Antibody substitutions against a Leptospira thioredoxin domain-containing protein

The target is a thioredoxin domain-containing protein from Leptospira.

Target sequence: MKQYTIRTLISIFIFALLQCGSGIELTELPIGGNIEAIDKTGTKVNLQSFPEPVLLVFFGYTYCPDFCPNTFAKIKAATEGLSSLEKNHFRVIFVSIDPERDSTETVNKYVQFYIPNASGFSFDLATTNQIVKQYAAYVEKTKDGLSFDHSTYVYVLDSKRKTRKLIKSTDPKEVITKTIQALSGNSVQSK

Starting antibody Fv, numbered sequentially along each chain: VH: QVQLVQSGAEVKKPGASVKVSCKASGYTFRIFAINWMRQAPGQGLEWMGWISPVGGHTTYADKFQGRVTFTLDTSISTAYMELSRLRSDDTAVYYCARLVFLGPDGDIETIWGQGTLVTVSS VL: DVVMTQSPLSLPVTLGQPASISCRSSQSLLNVDGLNLLHWYLQKPGQSPQLLIYEASNRASGVPDRFSGSGSGTDFTLKISRVEAEDVGVYYCMQSTQARRTFGQGTKLEIK

Co-folded model of the target and the binder:
């Protein structure tokens, strides 16, 4: 029994290492990375404090009618087929780009409605702009003032909170699945 | 399969209000915004606004601000549009829809209700 | 608001011949990710609208490959390579770059 478990974990680890050359590019990117800041409630936020080896960072706002829900639906679909162990290896981090309308409480409830293992944050405007710049994201309020034209990448952070992948809205959901598996495969976990 | 089924046709007098229902089947109702459009006889589509099922956020077109109210009853997967102080030029077919969304399998889907004719006549 | 202008507004076509519908927006529909947030709908007689093309060039599920979309920025085109009787109806472009969605005036396609 333990012998099968060890061999299974070794096989998964070896398979994940072999998958590094399979077409999923995981080179460390010079953008994104750790977020360490005070949210609008005065709570210290540090992405290194999360136990999950993989973080999926996404920028949006709660007044977004379709694009943000579409991204959450894709993440949900990509992760439904993961094993119970694999599902504990990732967390969605949702950062509001609309601090004027979004509170941290509202954003957290919003993202957790779609993805149970998610955390949502709203920072003041200055901090928001610094994080957006750090991630090389683009954010522009539309002319009607009610929505945003913003970068829709999912930024994938490893256990050291280095950015290893930008997943485009046009990428198939399997890119999300394979990236989580590749980055979590460097972390040995029991079933 | 996801469907949006609207309430039946209504005849109203000027100054009255109308409340159109839009019942969704399936889990996806709670994920995506519901848009409301109308189409006057022989005319094109006009966007009235939308409501998010999470948080209840609404956005109304300027033309309808102050006359239209969107609400939800998530327990029965139903969206409502209420238009008050009706005028004869509010005669139209009213539609609810999810205009563009990414389905769980990655397919792009839309769903429109069948439409509700509202006739405003003296 | 983003103004969407379709041409022609009336399009009589002989069965089996190609058709082309133009949609022009008052501002760019290209978002920061390089996607054109322009969509095409067909409303067949007596029916609710149905999606044909999303994000300028992608066919919706179940849409025949005789339908194609192209264009970028402010100028977009819907093409039907060979018109069939079932293609009769009103075609609308719609933009989703703003909280306020706006539709073109519609192009009525009919068989002559």
């Amino acid at each position: 029994m333990k012998q099968y478990t060890i061999r299974t974990l070794i096989s998964i680890f070896i398979f994940a290492l072999l998958q590094c050359g399979s077409g999923i590019e995981l080179t460390e990117l010079p953008i994104g990375g750790n977020i360490e800041a005070i949210d609008k409630t005065g709570t210290k936020v540090n992405l290194q404090s999360f136990p999950e080896p993989v973080l999926l960072v996404f920028f949006g706002y709660t007044y977004c009618p379709d694009f943000c829900p579409n991204t959450f639906a894709k993440i949900k679909a990509a992760t439904e087929g993961l094993s119970s162990l694999e599902k504990n290896h990732f967390r969605v981090i949702f950062v509001s780009i609309d601090p004027e309308r979004d509170s941290t409480e509202t954003v957290n409830k919003y993202v957790q409605f779609y993805i149970p293992n998610a955390s949502g944050f709203s920072f003041d405007l200055a901090t928001t702009n610094q994080i957006v710049k750090q991630y090389a994201a683009y954010v522009e309020k539309t002319k009607d003032g009610l929505s945003f034209d913003h970068s829709t990448y999912v930024y994938v952070l490893d256990s050291k909170r280095k950015t290893r992948k930008l997943i485009k809205s046009t990428d198939p959901k399997e890119v999300i699945t394979k990236t989580i598996q590749a980055l979590s495969g460097n972390s040995v976990q029991s079933k | 399969q996801v469907q949006l089924v609207q309430s039946g046709a209504e005849v109203k007098k000027p100054g009255a209000s109308v409340k159109v229902s839009c019942k969704a089947s399936g889990y996806t109702f709670r994920i995506f915004a519901i848009n409301w459009m109308r189409q006057a006889p022989g005319q094109g589509l006009e966007w009235m606004g939308w409501i998010s099922p999470v948080g209840g956020h609404t956005t109304y077109a300027d033309k309808f601000q102050g006359r239209v109210t969107f609400t939800l009853d998530t327990s029965i997967s139903t969206a409502y549009m209420e238009l008050s102080r009706l005028r004869s030029d509010d005669t139209a077919v009213y539609y609810c829809a999810r205009l563009v969304f990414l389905g769980p399998d990655g397919d792009i889907e839309t769903i429109w209700g069948q439409g509700t004719l509202v006739t405003v006549s003296s | 608001d983003v103004v969407m202008t379709q041409s022609p507004l009336s399009l009589p076509v002989t069965l089996g011949q190609p058709a082309s519908i133009s949609c022009r927006s008052s501002q760019s529909l290209l978002n920061v990710d390089g996607l054109n947030l322009l969509h095409w709908y067909l409303q067949k007689p007596g029916q609710s609208p149905q999606l044909l093309i999303y994000e300028a060039s992608n066919r919706a599920s179940g849409v025949p490959d005789r339908f194609s979309g192209s264009g970028s920025g402010t100028d977009f085109t819907l093409k039907i390579s060979r018109v069939e009787a079932e293609d009769v109806g009103v075609y609308y472009c719609m933009q989703s770059t703003q909280a306020r969605r706006t539709f073109g005036q519609g192009t009525k396609l009919e068989i002559k």

All structures and binding effects here are computed, and none has been tested experimentally.

1. Is the light T97F mutant predicted to bind more strongly than the starting antibody? Result: Yes, stronger. In CDR-L3, threonine only grazes target T142 and S147, whereas phenylalanine rests against target T142 and D149. Light R100 also gains contact with target L146. The ring probably fills space that threonine cannot reach. This mutant becomes the parent sequence.

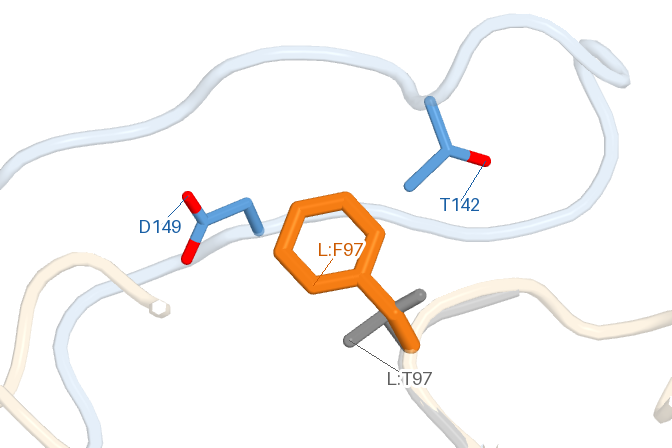
Light T97F with target T142 and D149, showing the old side chain in gray, the new in orange and target residues in blue. In every panel, a dashed line is a polar contact in that particular model; only those that persist from model to model count as bonds in the text.

2. Suppose heavy G106L is swapped in. Would that be an upgrade for binding? Result: Yes, a predicted upgrade. This CDR-H3 glycine has no lasting target contact, while leucine lies against A73 and K74 on a target helix. Neighboring heavy D105 gains contact with target P172 and hydrogen bonds to K173, although heavy L102 loses its backbone hydrogen bond to target N70 and its contact with K74. The added nonpolar surface and the neighbor's new bonds apparently outweigh those losses. The substitution joins the parent sequence.

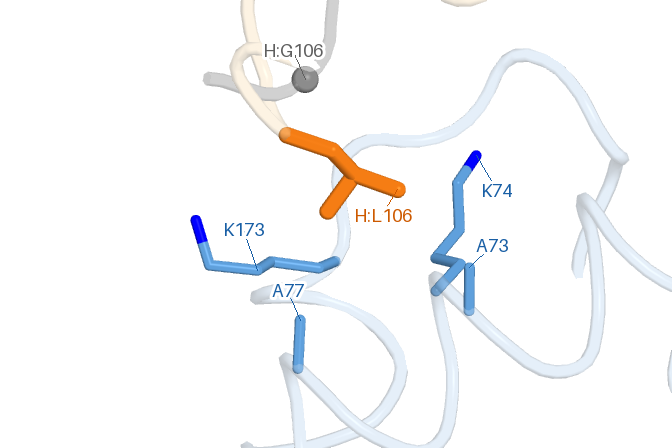
Heavy G106L with target A73, K74, A77 and K173.

3. For heavy F101W with light L37V, in which direction, if any, does binding change? Result: No directional change is predicted. In CDR-H3, tryptophan meets target D66, where phenylalanine only brushes N70. In CDR-L1, the shorter valine gives up leucine's contact with target F67. Elsewhere, light L35 reaches target T170, and light Q98 engages target T142 and K143. Gains and losses may cancel, but the separate effects are unknown. Neither substitution is kept.

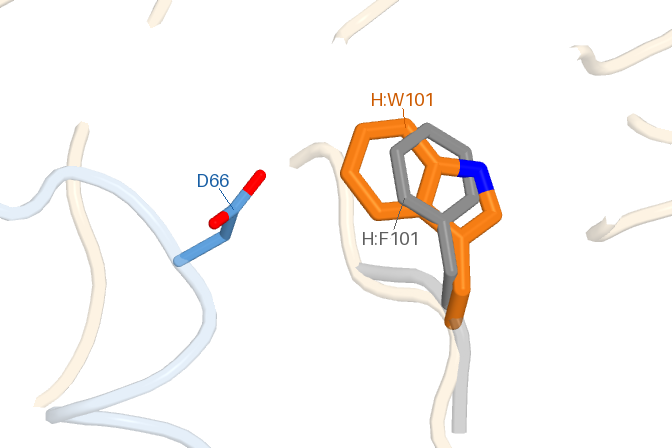
Heavy F101W with target D66.

4. Is the light S96K mutant a stronger binder than the parent sequence? Result: No, it is predicted to be equivalent. Both residues at this CDR-L3 position only skim target D66, and lysine forms no salt bridge despite its complementary charge. Light L35 gains contact with target T170, while heavy W50 leaves target Y63 and light A99 loses its hydrogen bond to target D144. The parent sequence stands.

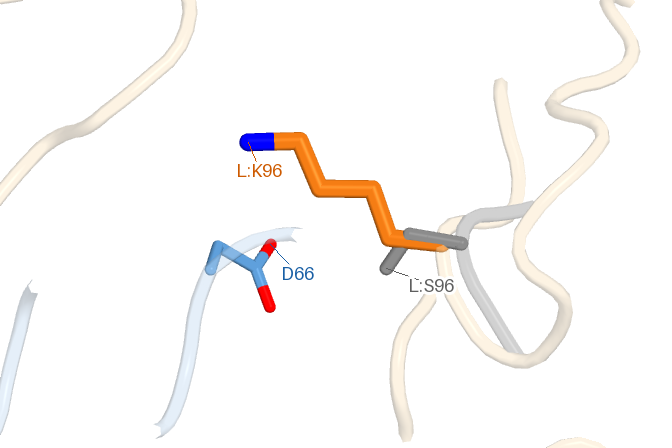
Light S96K with target D66.

5. Suppose heavy D105P and heavy L106I are swapped in together. Would binding get an upgrade? Result: No, a predicted downgrade. Aspartate holds target K173 through a salt bridge and backbone hydrogen bonds. Proline, lacking both a charge and a backbone NH, makes only glancing contacts. Isoleucine branches closer to the backbone than leucine and loses target A73 and K74, while heavy L102 leaves target N70. CDR-H3 seems to loosen, though neither substitution can be blamed alone. Both are dropped.

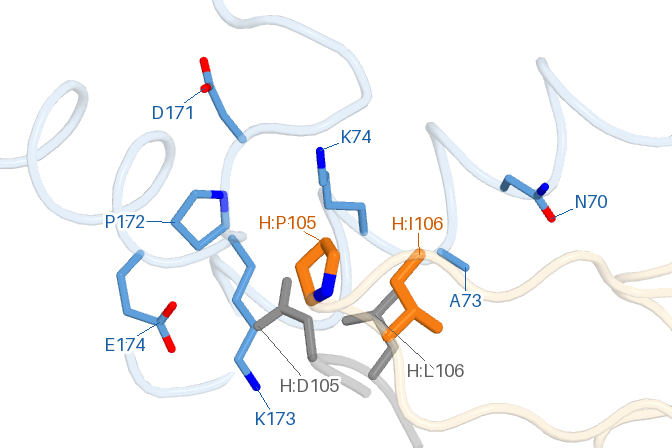
Heavy D105P and L106I with target N70, A73, K74, P172 and K173.

6. For light A99Y, which way, if any, does binding move? Result: Sharply downward, as predicted binding deteriorates greatly. This CDR-L3 alanine touches target L146, and its backbone hydrogen-bonds to D144 and S147. Tyrosine touches target P65, L146 and S147 but forfeits those bonds. Light R100 also loses target D144 and L146, and heavy L106 loses target A73. The bulky ring probably displaces a closely fitted backbone. Alanine stays.

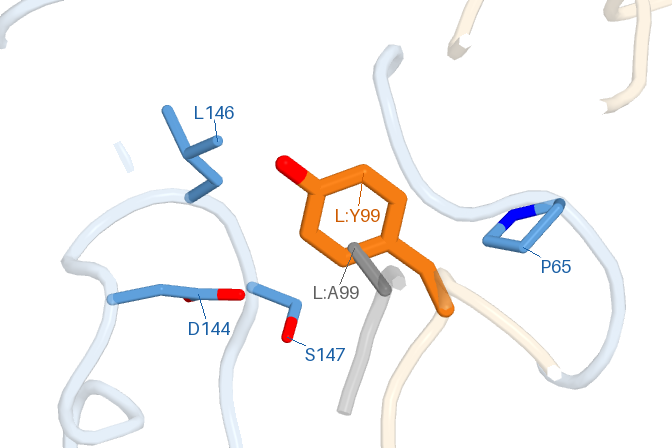
Light A99Y with target P65, D144, L146 and S147.

7. Does the light Q98K mutant bind more strongly than the parent sequence? Result: No, it is predicted to be weaker. Glutamine lies against target D144. Lysine contacts target T142 instead of pairing with that acid, and light F97 loses its own contact there. The backbone hydrogen bonds from light A99 and R100 to target D144 also disappear, suggesting that CDR-L3 shifts. Glutamine is retained.

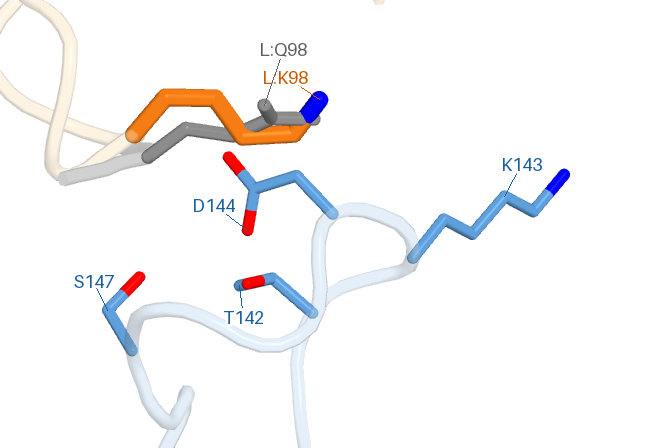
Light Q98K with target T142, K143, D144 and S147.

8. Would swapping in heavy D105E upgrade binding? Result: No, the prediction is more of a wash. The longer acid forms its salt bridge with target K74 instead of K173. It still touches target P172 and K173, hydrogen-bonds to the K173 backbone and sits near the like-charged E174. One charge pair seems to stand in for the other. The parent sequence keeps aspartate.

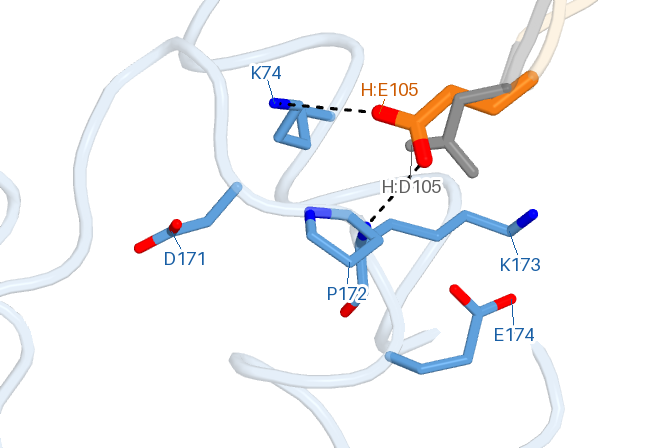
Heavy D105E with target K74, P172, K173 and E174.

9. For light D33K, what is the direction of any change in binding? Result: Steeply downward in the prediction. This CDR-L1 aspartate hydrogen-bonds to both the backbone and side chain of target T152. Lysine keeps a side-chain bond and lies against target F67 and T152, but the backbone bond is lost. The site probably needs a hydrogen-bond acceptor, which lysine's charged amine cannot supply. The substitution is discarded.

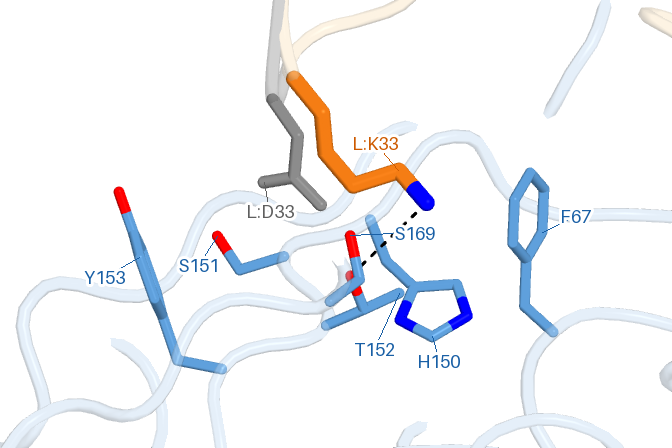
Light D33K with target F67, S151 and T152.

10. Is the mutant carrying light L37I and light F97R a stronger binder than the parent sequence? Result: No, it is predicted to be far weaker. Isoleucine preserves the contact with target F67. Arginine forms a salt bridge with target D149 but loses T142. Farther away, heavy D105 loses its packing and salt bridge with target K173, and heavy L106 leaves target A73. The new charge pair apparently cannot offset a poorer overall fit, though neither substitution is isolated. Neither carries forward.

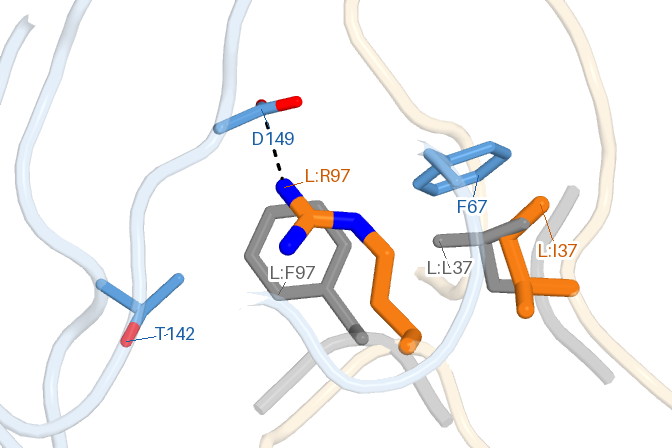
Light F97R and L37I with target F67, T142 and D149.

11. Suppose heavy I31A and heavy G55L are swapped in. Would that be an upgrade? Result: Yes, an upgrade in predicted binding. In CDR-H1, alanine gives up isoleucine's packing against target Y114 but retains the backbone hydrogen bond to it. In CDR-H2, leucine reaches target T62, K109 and Y110, where glycine makes no stable contact. That added packing is a plausible cause, but the two effects cannot be separated. Both substitutions enter the parent sequence.

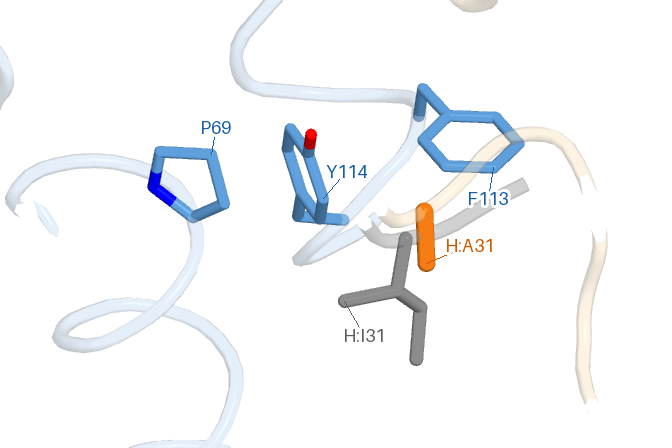
Heavy I31A with target P69, F113 and Y114.

12. For light R100N, which way, if any, does binding shift? Result: No directional change is predicted. Both residues hydrogen-bond to target D144 through their backbone. Asparagine adds another bond to that aspartate but loses arginine's contact with target L146, seemingly an even trade. Arginine remains.

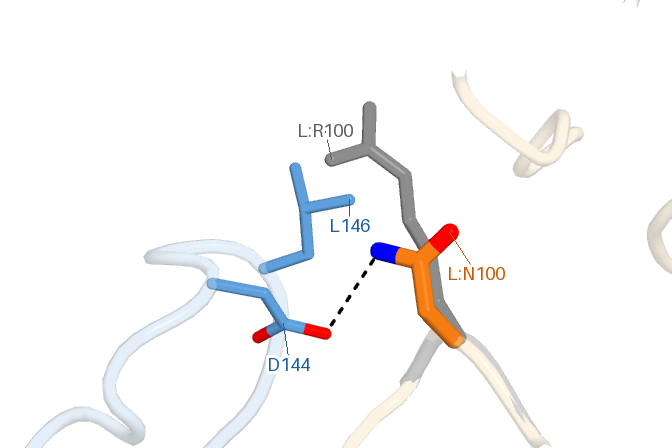
Light R100N with target D144 and L146.

13. Is the mutant with heavy R30K and light L35M a stronger binder than the parent sequence? Result: No, its modeled binding is equivalent. Lysine rests against target F113 just as arginine does. Methionine reaches target F67, whereas leucine only brushes S169 and T170, yet the pair brings no evident benefit. The parent sequence is unchanged.

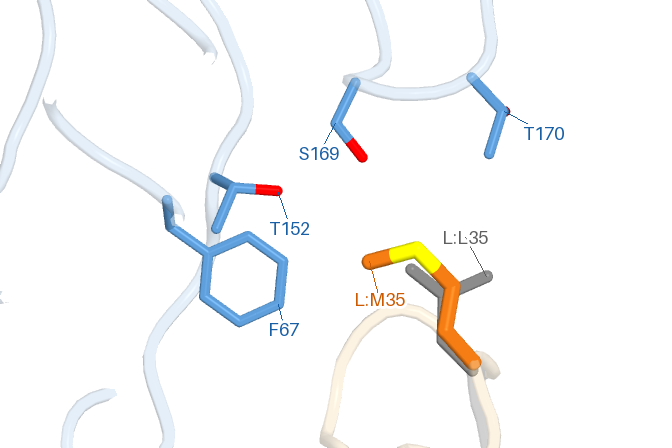
Light L35M with target F67, T152, S169 and T170.

14. Suppose heavy V54T is swapped in. Would binding be upgraded? Result: No, it is expected to be a wash. Threonine resembles valine in shape, keeps its contacts with target Y110, F113 and Y114, and adds a hydrogen bond to Y114. That bond may only repay the cost of removing water from the hydroxyl. Valine stays.

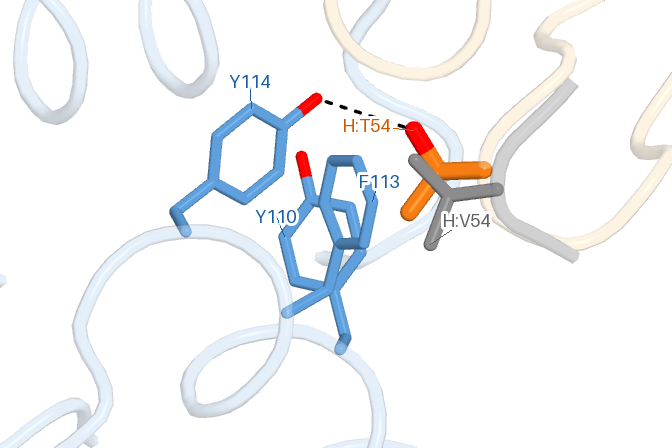
Heavy V54T with target Y110, F113 and Y114.

The best design of the series carries light T97F and heavy I31A, G55L and G106L. Its interface is confidently modeled, and its predicted binding is far better than that of the starting antibody.

Final sequence: VH: QVQLVQSGAEVKKPGASVKVSCKASGYTFRAFAINWMRQAPGQGLEWMGWISPVLGHTTYADKFQGRVTFTLDTSISTAYMELSRLRSDDTAVYYCARLVFLGPDLDIETIWGQGTLVTVSS VL: DVVMTQSPLSLPVTLGQPASISCRSSQSLLNVDGLNLLHWYLQKPGQSPQLLIYEASNRASGVPDRFSGSGSGTDFTLKISRVEAEDVGVYYCMQSFQARRTFGQGTKLEIK

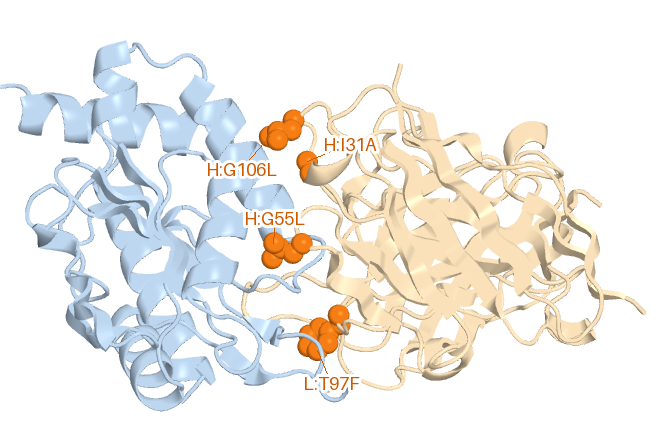
The final complex, with the target pale blue, the antibody pale orange and side chains that differ from the start as orange spheres.

Against this target, the predictions favor nonpolar side chains at otherwise underused positions: phenylalanine at light 97 against target T142 and D149, and leucine at heavy 106 against target A73, K74 and A77. They also favor leucine at heavy 55 beside target Y110, assessed only together with alanine at heavy 31. At heavy 54, either valine or threonine suits the target's aromatic patch.

For the polar contacts, they favor aspartate at light 33 for target T152 and either acid at heavy 105 for the nearby target lysines. Glutamine at light 98 and a small residue at light 99 appear to keep the CDR-L3 backbone bonded to target D144 and S147.

They disfavor lysine at light 33 or 98, tyrosine at light 99, heavy D105P with L106I, and light L37I with F97R. An extra salt bridge or hydrogen bond does not by itself ensure better predicted binding, so each new contact must be weighed against those it displaces.